Researcher: The target is RNA polymerase subunit sigma-70 from Planctomycetaceae: MHFSTDGVINMNNDDNQTTETASEEHVRLIAQAQRRIYAFIFSLVGHATDADDILQETNVVLWRKRETYEPGTNYLAWAFAIARLQVLSHRSEKARKGLKFDDNLLEKIAKVASTETEQYDRRSAALQNCLQKITATQRELIARRYQPDGTVISLAADIGKTSKAVSESLRRVREKLRLCIERTLAAEARL

The starting antibody Fv, numbered sequentially along each chain, is: VH: EVQLVQSGAEVKKPGSSVKVSCKASGGTISNYAISWVRQAPGQGLEWMGGIVPLIFRINYAQKFQGRVTITADESTSTAYMELSSLRSEDTAVYYCARGTLNDFLGFDSWGQGTLVTVSS VL: NFMLTQPHSVSESPGKTVTISCTRSSGNIAIGGVYWYQQRPGSAPTTVIKRNSKRPSGVPDRFSGSIDSSSNSASLTISGLKTEDEADYYCQSSDLFIGIAVFGGGTKLTVL

Computed backbone of the complex, before any changes:
């Protein structure tokens, strides 16, 4: 089994758990990412107590803003972007209190931003373009599935279809989006 | 393509306030940073402040601290900048500019600008 | 806070190469990074260089950016100058921890 680092709308998801809410799916993604997010934060701050505090702050944002996660982007990359922002906020608070920071760590934070920016930005832009290329009905299907309490079974009941039919429709929409994103990124690489 | 579309030009009297809007057309502001930059006639670009809605962070340039308020409405994909206690030297074109989560103070997209004229 | 210093104006002939400098007064320019913006008269700025040296899609490859950490400066280089390159050019850097951005004073490029 390949767990993709693709996000809440996992382009490889078959929706086999028809009672799982989008929120429960997101909790699972957060849990699976914890060790990697912590290691990322620790590499930037070098202090376990600060890394634990920043991880907790990061998890709050990951949960509260889970509807902001853009389908088709890499979840771990999105989470790392948030974690990096939380590192910067944490150090800004300490700087206002007169605490000095190691220039080597500051350089590392800047360097990490430089190496990750293009991958996340390109996939996010591609997804926005690709959402314009699917039908309004397909966009609504994705939107309703990924509301916090959205489930395949509740969506199926709302539109008068079977859970199997809705799961297949969602799978087709995710595959359309995945292929569109890949083609968009490939075309950009050739330019 | 996401475009930043700003509200129209305004003429204001000294002492009043102005609120300029910036809407992300065809997209969202929730995974982005929005900054406000102004340009007085014949002058350079001046950063006023910015917002990162995802992590509830707002920063202002010291010069505008106390007079500028930046907000965002994620449900309408719209950011706002309000400048109070207007003076004639606040006459400028006001731009919104978009940063990413990884380069939130580096701008990859610009609004068309909003002319604010402050005159008696 | 810090300042960014640019020459007020530069000029060069079509087909030639020009370099516009941007020097940061304090802090580390490599940490803050540098963006470059082009502004034609009556128009909004457009981004020609992202974080130090990256070119946005649609920007000609004759535009390039670089950083010199030892002098705490950045450079925008435009080769094969064309008359449509005549514009104002701004560098911009930031302090990521305080969360502020600062623009240079701008450089007017004239293509003679």

Modeller: All structures and binding outcomes here are computed predictions, not measurements.

Researcher: In the first trial, does heavy-chain S30P retain less affinity than the starting design?

Modeller: Yes, it is predicted to retain less. Heavy-chain Ser30, in CDR-H1, rests against target Thr68. Proline may restrict the loop's backbone, but the variant has no reliable pose to confirm that.

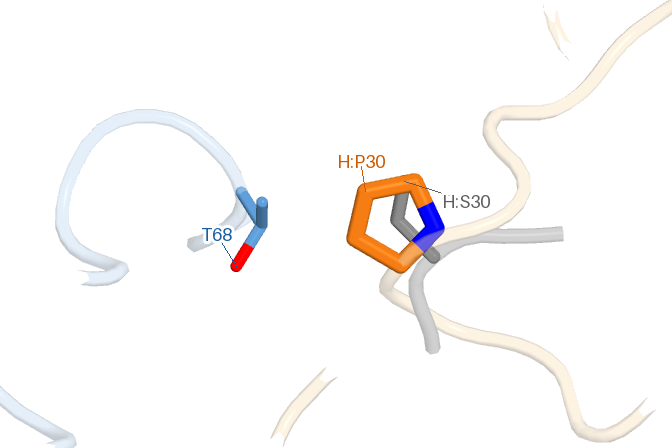
Heavy-chain S30P beside target Thr68, with the old side chain gray, the new one orange and target residues blue. Each close-up shows one of several predicted models, with close polar atoms joined by dashes; the text goes by what most predictions agree on, which may be fewer bonds.

Researcher: I need a binder at least as good as the start. Does heavy-chain F104W clear that bar?

Modeller: No, its predicted binding falls short. Heavy-chain Phe104, in CDR-H3, makes a hydrophobic contact with target Leu85. The larger tryptophan may not fit there, though its placement is uncertain.

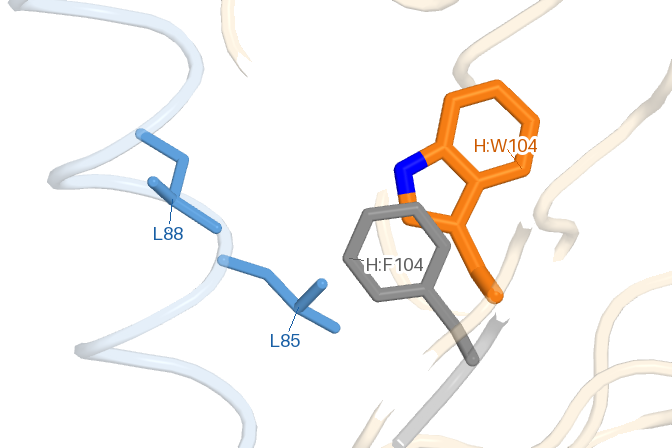
Heavy-chain F104W with target Leu85 and Leu88.

Researcher: Does heavy-chain N31G make the binder stick better?

Modeller: No, it makes predicted binding far worse. Heavy-chain Asn31 hydrogen-bonds to target Trp78 and the backbone of target Thr68. The variant cannot be placed confidently, but glycine lacks the amide that probably anchors CDR-H1 there.

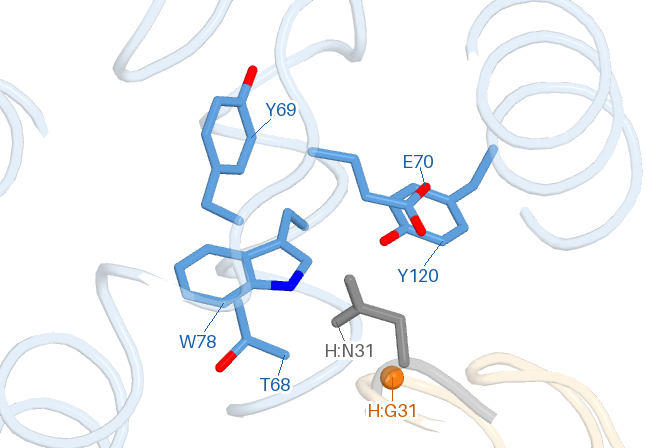
Heavy-chain N31G laid onto the earlier pose, near target Thr68, Trp78 and Tyr120.

Researcher: If light-chain G33N were the only difference, would binding remain the same?

Modeller: No, it is predicted to increase. Neither residue at this CDR-L1 position steadily touches the target, so the effect seems indirect. Elsewhere, light-chain Arg51 gains a salt bridge with target Glu118, while light-chain Ile31 loses contact with target Leu106. This variant becomes the best design so far.

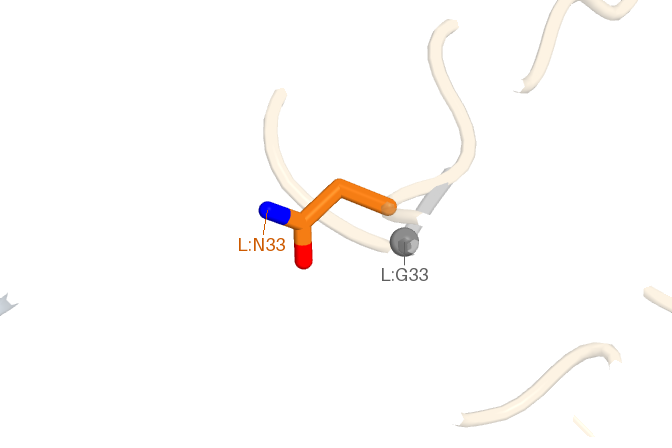
Light-chain G33N, with no target residue close enough to draw.

Researcher: Does adding heavy-chain P53W leave less affinity than that design has?

Modeller: Yes, modelled affinity drops. The backbone of heavy-chain Pro53, in CDR-H2, hydrogen-bonds to target Lys65. Proline may hold the loop in shape for that bond, although no dependable pose shows what tryptophan does.

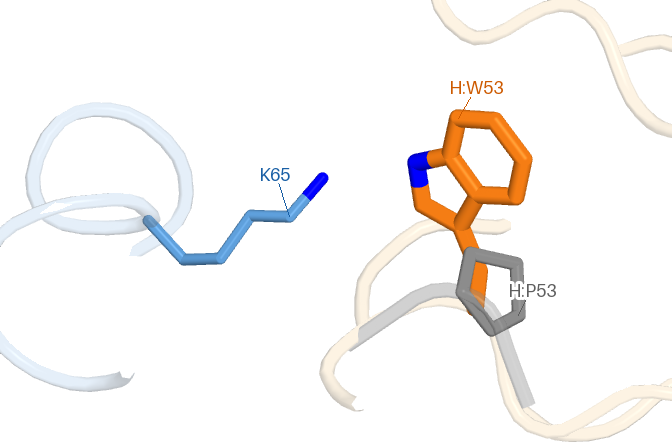
Heavy-chain P53W with target Lys65.

Researcher: Is light-chain F97Q at least as good as the best design so far?

Modeller: Yes, it roughly matches it in predicted binding. In CDR-L3, light-chain Phe97 lies against target Leu88, Leu106 and Ile109, and its backbone hydrogen-bonds to target Ser92. Glutamine keeps only that bond and the Leu106 contact.

Meanwhile, heavy-chain Leu54 reaches target Thr68, and heavy-chain Arg57 touches target Ser89 and hydrogen-bonds to Ser92. Heavy-chain Ser30 loses target Thr68, and heavy-chain Asn31 loses a hydrogen bond to target Tyr120. The gains and losses may cancel, and the mutation is not kept.

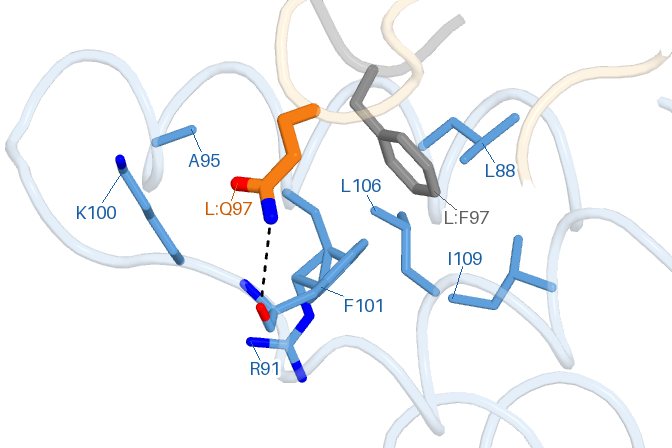
Light-chain F97Q with target Leu88, Arg91, Leu106 and Ile109.

Researcher: Does light-chain F97I tighten binding?

Modeller: Yes, it greatly improves predicted binding. Isoleucine keeps the backbone bond to target Ser92 and the contact with target Leu106, trading the target's Leu88 and Ile109 for close contact with its Arg91 and Ser92. Heavy-chain Leu54 gains target Thr68 and light-chain Ile31 regains target Leu106, though heavy-chain Asn31 loses its bond to target Tyr120. A compact, branched hydrophobic side chain may sit better against these helices. The mutation is carried forward.

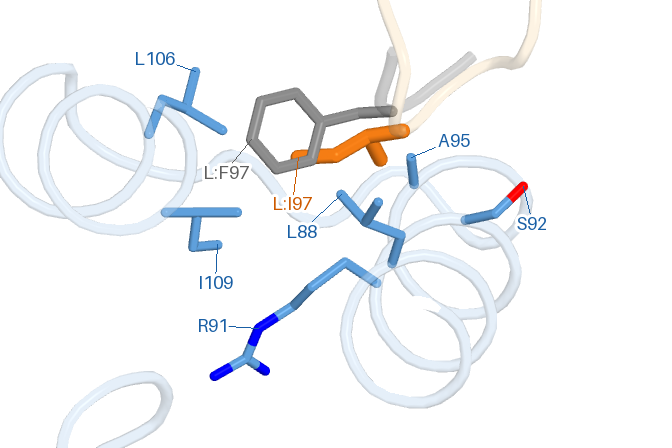
Light-chain F97I with target Leu88, Arg91, Ser92 and Leu106.

Researcher: If that design then took light-chain I97S, would binding stay the same?

Modeller: No, it is expected to decrease sharply. Serine touches target Phe101 but gives up the target's Arg91, Ser92 and Leu106, including the backbone bond. Since polar glutamine keeps that bond, serine's short reach may matter more than its polarity. Isoleucine stays.

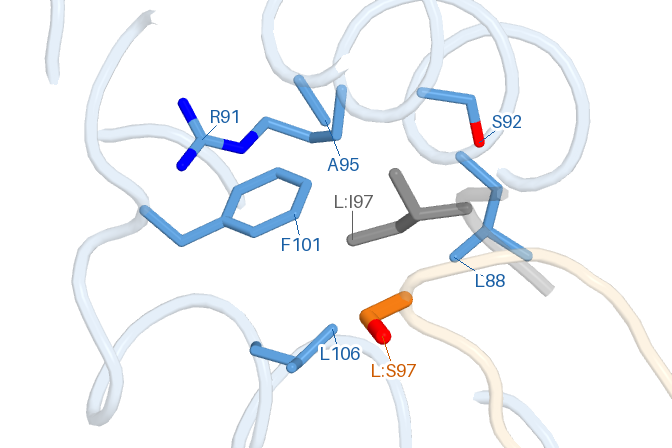
Light-chain I97S with target Arg91, Ser92, Phe101 and Leu106.

Researcher: Does heavy-chain D103Y retain less affinity than the best design so far?

Modeller: Yes, far less in the prediction. Heavy-chain Asp103 has no stable target contact, and the variant's pose is uncertain, so contacts don't explain this. Aspartate might support the shape of CDR-H3.

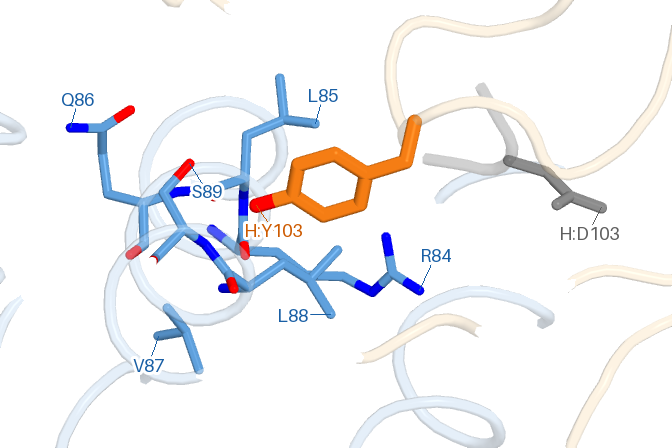
Heavy-chain D103Y laid onto the earlier pose, near target Arg84, Leu85 and Leu88.

Researcher: Does heavy-chain N31W at least match the best design so far?

Modeller: No, its computed binding falls far short. No trustworthy pose emerges, but tryptophan probably cannot reproduce asparagine's hydrogen bonds to target Thr68 and Trp78. Together with the glycine trial, this suggests a need for a small polar side chain.

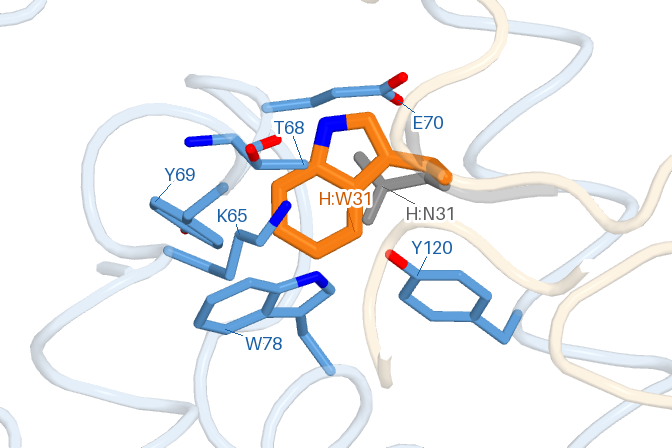
Heavy-chain N31W laid onto the earlier pose, near target Lys65, Thr68 and Trp78.

Researcher: Does heavy-chain R57L help the binder stick?

Modeller: No, predicted binding becomes much worse. Heavy-chain Arg57, in CDR-H2, only grazes target Leu88, Ser89 and Ser92. Leucine makes no lasting contact, and light-chain Ile97 no longer nestles against target Ser92. Arginine's length and polar tip may suit these serines more than its light contacts suggest.

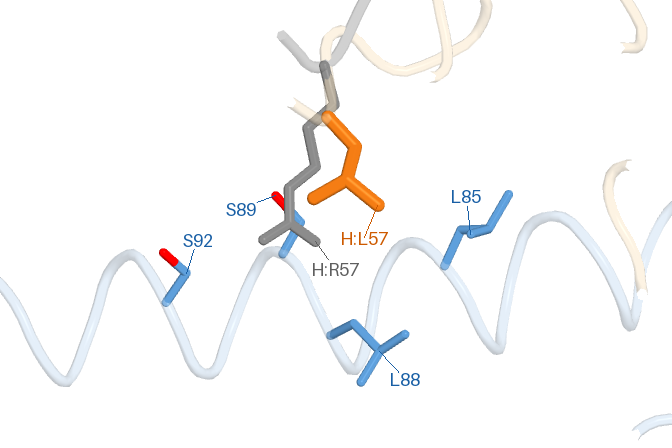
Heavy-chain R57L with target Leu88, Ser89 and Ser92.

Researcher: With heavy-chain L54M as the only change, would binding be unaltered?

Modeller: No, modelled binding increases. Heavy-chain Leu54 touches target Lys65, Thr68 and Ile82. Methionine gives up Thr68, keeps the others and adds the target's Val61, Trp78 and Leu85. Its flexible, unbranched chain plausibly reaches further into this hydrophobic patch. Heavy-chain Arg57 also gains a hydrogen bond to target Ser92. This is now the best design so far.

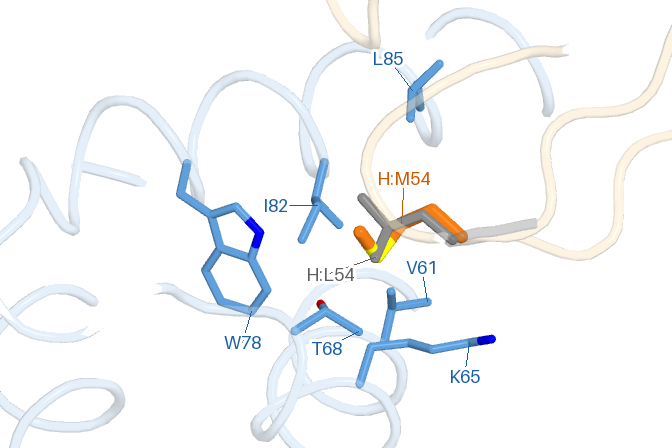
Heavy-chain L54M with target Val61, Lys65, Trp78, Ile82 and Leu85.

Researcher: Does heavy-chain I55L hold less affinity than that design?

Modeller: Yes, it is predicted to hold much less. Heavy-chain Ile55 sits against target Val61 and Leu85, and leucine swaps Val61 for target Gln86. Heavy-chain Met54 loses target Trp78, and light-chain Ile97 loses its snug contact with target Ser92. Heavy-chain Asn31 settles against target Thr68, and heavy-chain Asn102 and light-chain Arg51 reach target Thr117, apparently without compensating. Isoleucine's branching near the backbone may seat CDR-H2 better.

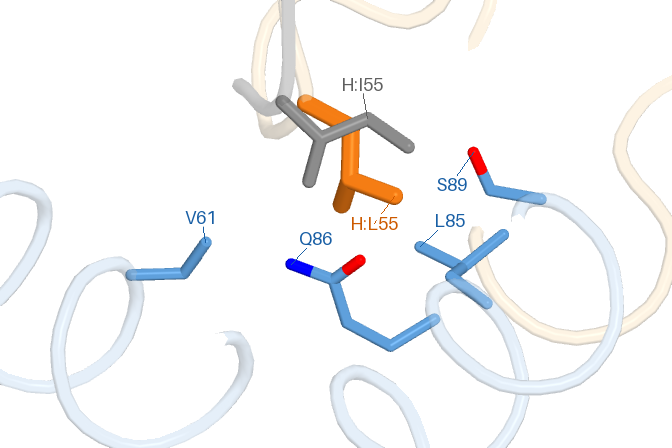
Heavy-chain I55L with target Val61, Leu85 and Gln86.

Researcher: Does heavy-chain P53D clear the bar set by the best design so far?

Modeller: No, its predicted binding falls far below it. Without a reliable pose, the fate of the backbone bond to target Lys65 is unknown. Both aspartate and tryptophan do worse than proline, consistent with its ring shaping the loop.

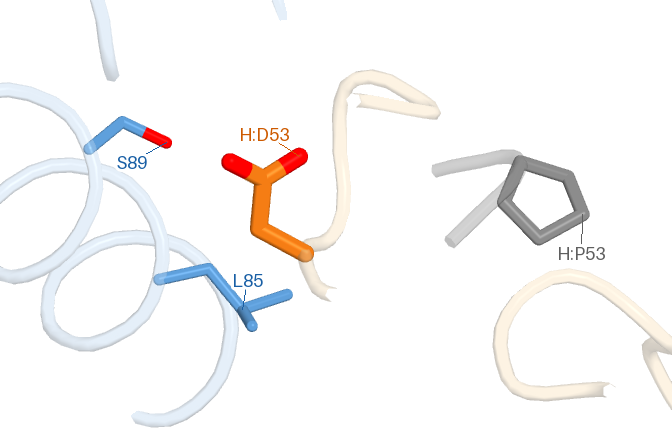
Heavy-chain P53D laid onto the earlier pose, near target Leu85 and Ser89.

Researcher: Which design is best overall?

Modeller: The one combining light-chain G33N, light-chain F97I and heavy-chain L54M. It has a confidently modelled interface and is predicted to bind far better than the start: VH: EVQLVQSGAEVKKPGSSVKVSCKASGGTISNYAISWVRQAPGQGLEWMGGIVPMIFRINYAQKFQGRVTITADESTSTAYMELSSLRSEDTAVYYCARGTLNDFLGFDSWGQGTLVTVSS VL: NFMLTQPHSVSESPGKTVTISCTRSSGNIAIGNVYWYQQRPGSAPTTVIKRNSKRPSGVPDRFSGSIDSSSNSASLTISGLKTEDEADYYCQSSDLIIGIAVFGGGTKLTVL

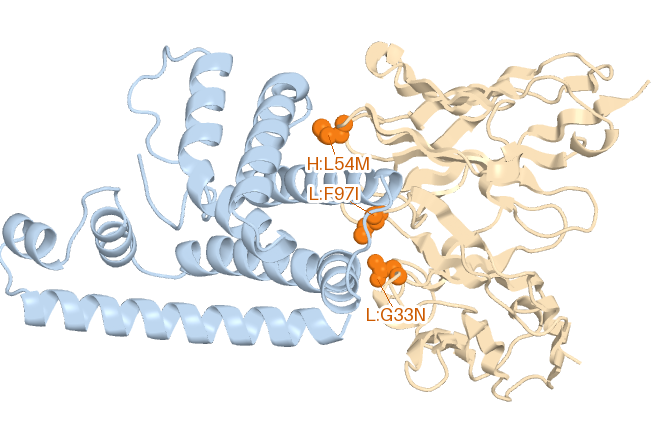
The whole final complex, with the target pale blue, the binder pale orange and side chains that differ from the start as orange spheres.

Researcher: What does this target want from a binder?

Modeller: The predictions favor well-fitted hydrophobic side chains against its helices. Heavy-chain Met54 and Ile55 cover the patch around target Val61 and Leu85, with heavy-chain Val52, Leu101 and Phe104 also meeting that leucine. Light-chain Ile97 suits the surface at target Arg91, Ser92 and Leu106.

They also favor polar partners nearby: heavy-chain Asn31 for target Thr68 and Trp78, and heavy-chain Arg57 for target Ser92. Target Lys65 pairs with heavy-chain Glu74 and the backbone of heavy-chain Pro53. Light-chain Asn33 and heavy-chain Asp103 are preferred despite lacking steady contacts.

They disfavor replacing heavy-chain Pro53, putting proline at heavy-chain position 30, adding aromatic bulk at heavy-chain positions 31, 103 or 104, and shrinking light-chain position 97 to serine. Shape appears to matter as much as hydrophobicity, since even heavy-chain I55L carries a large predicted cost.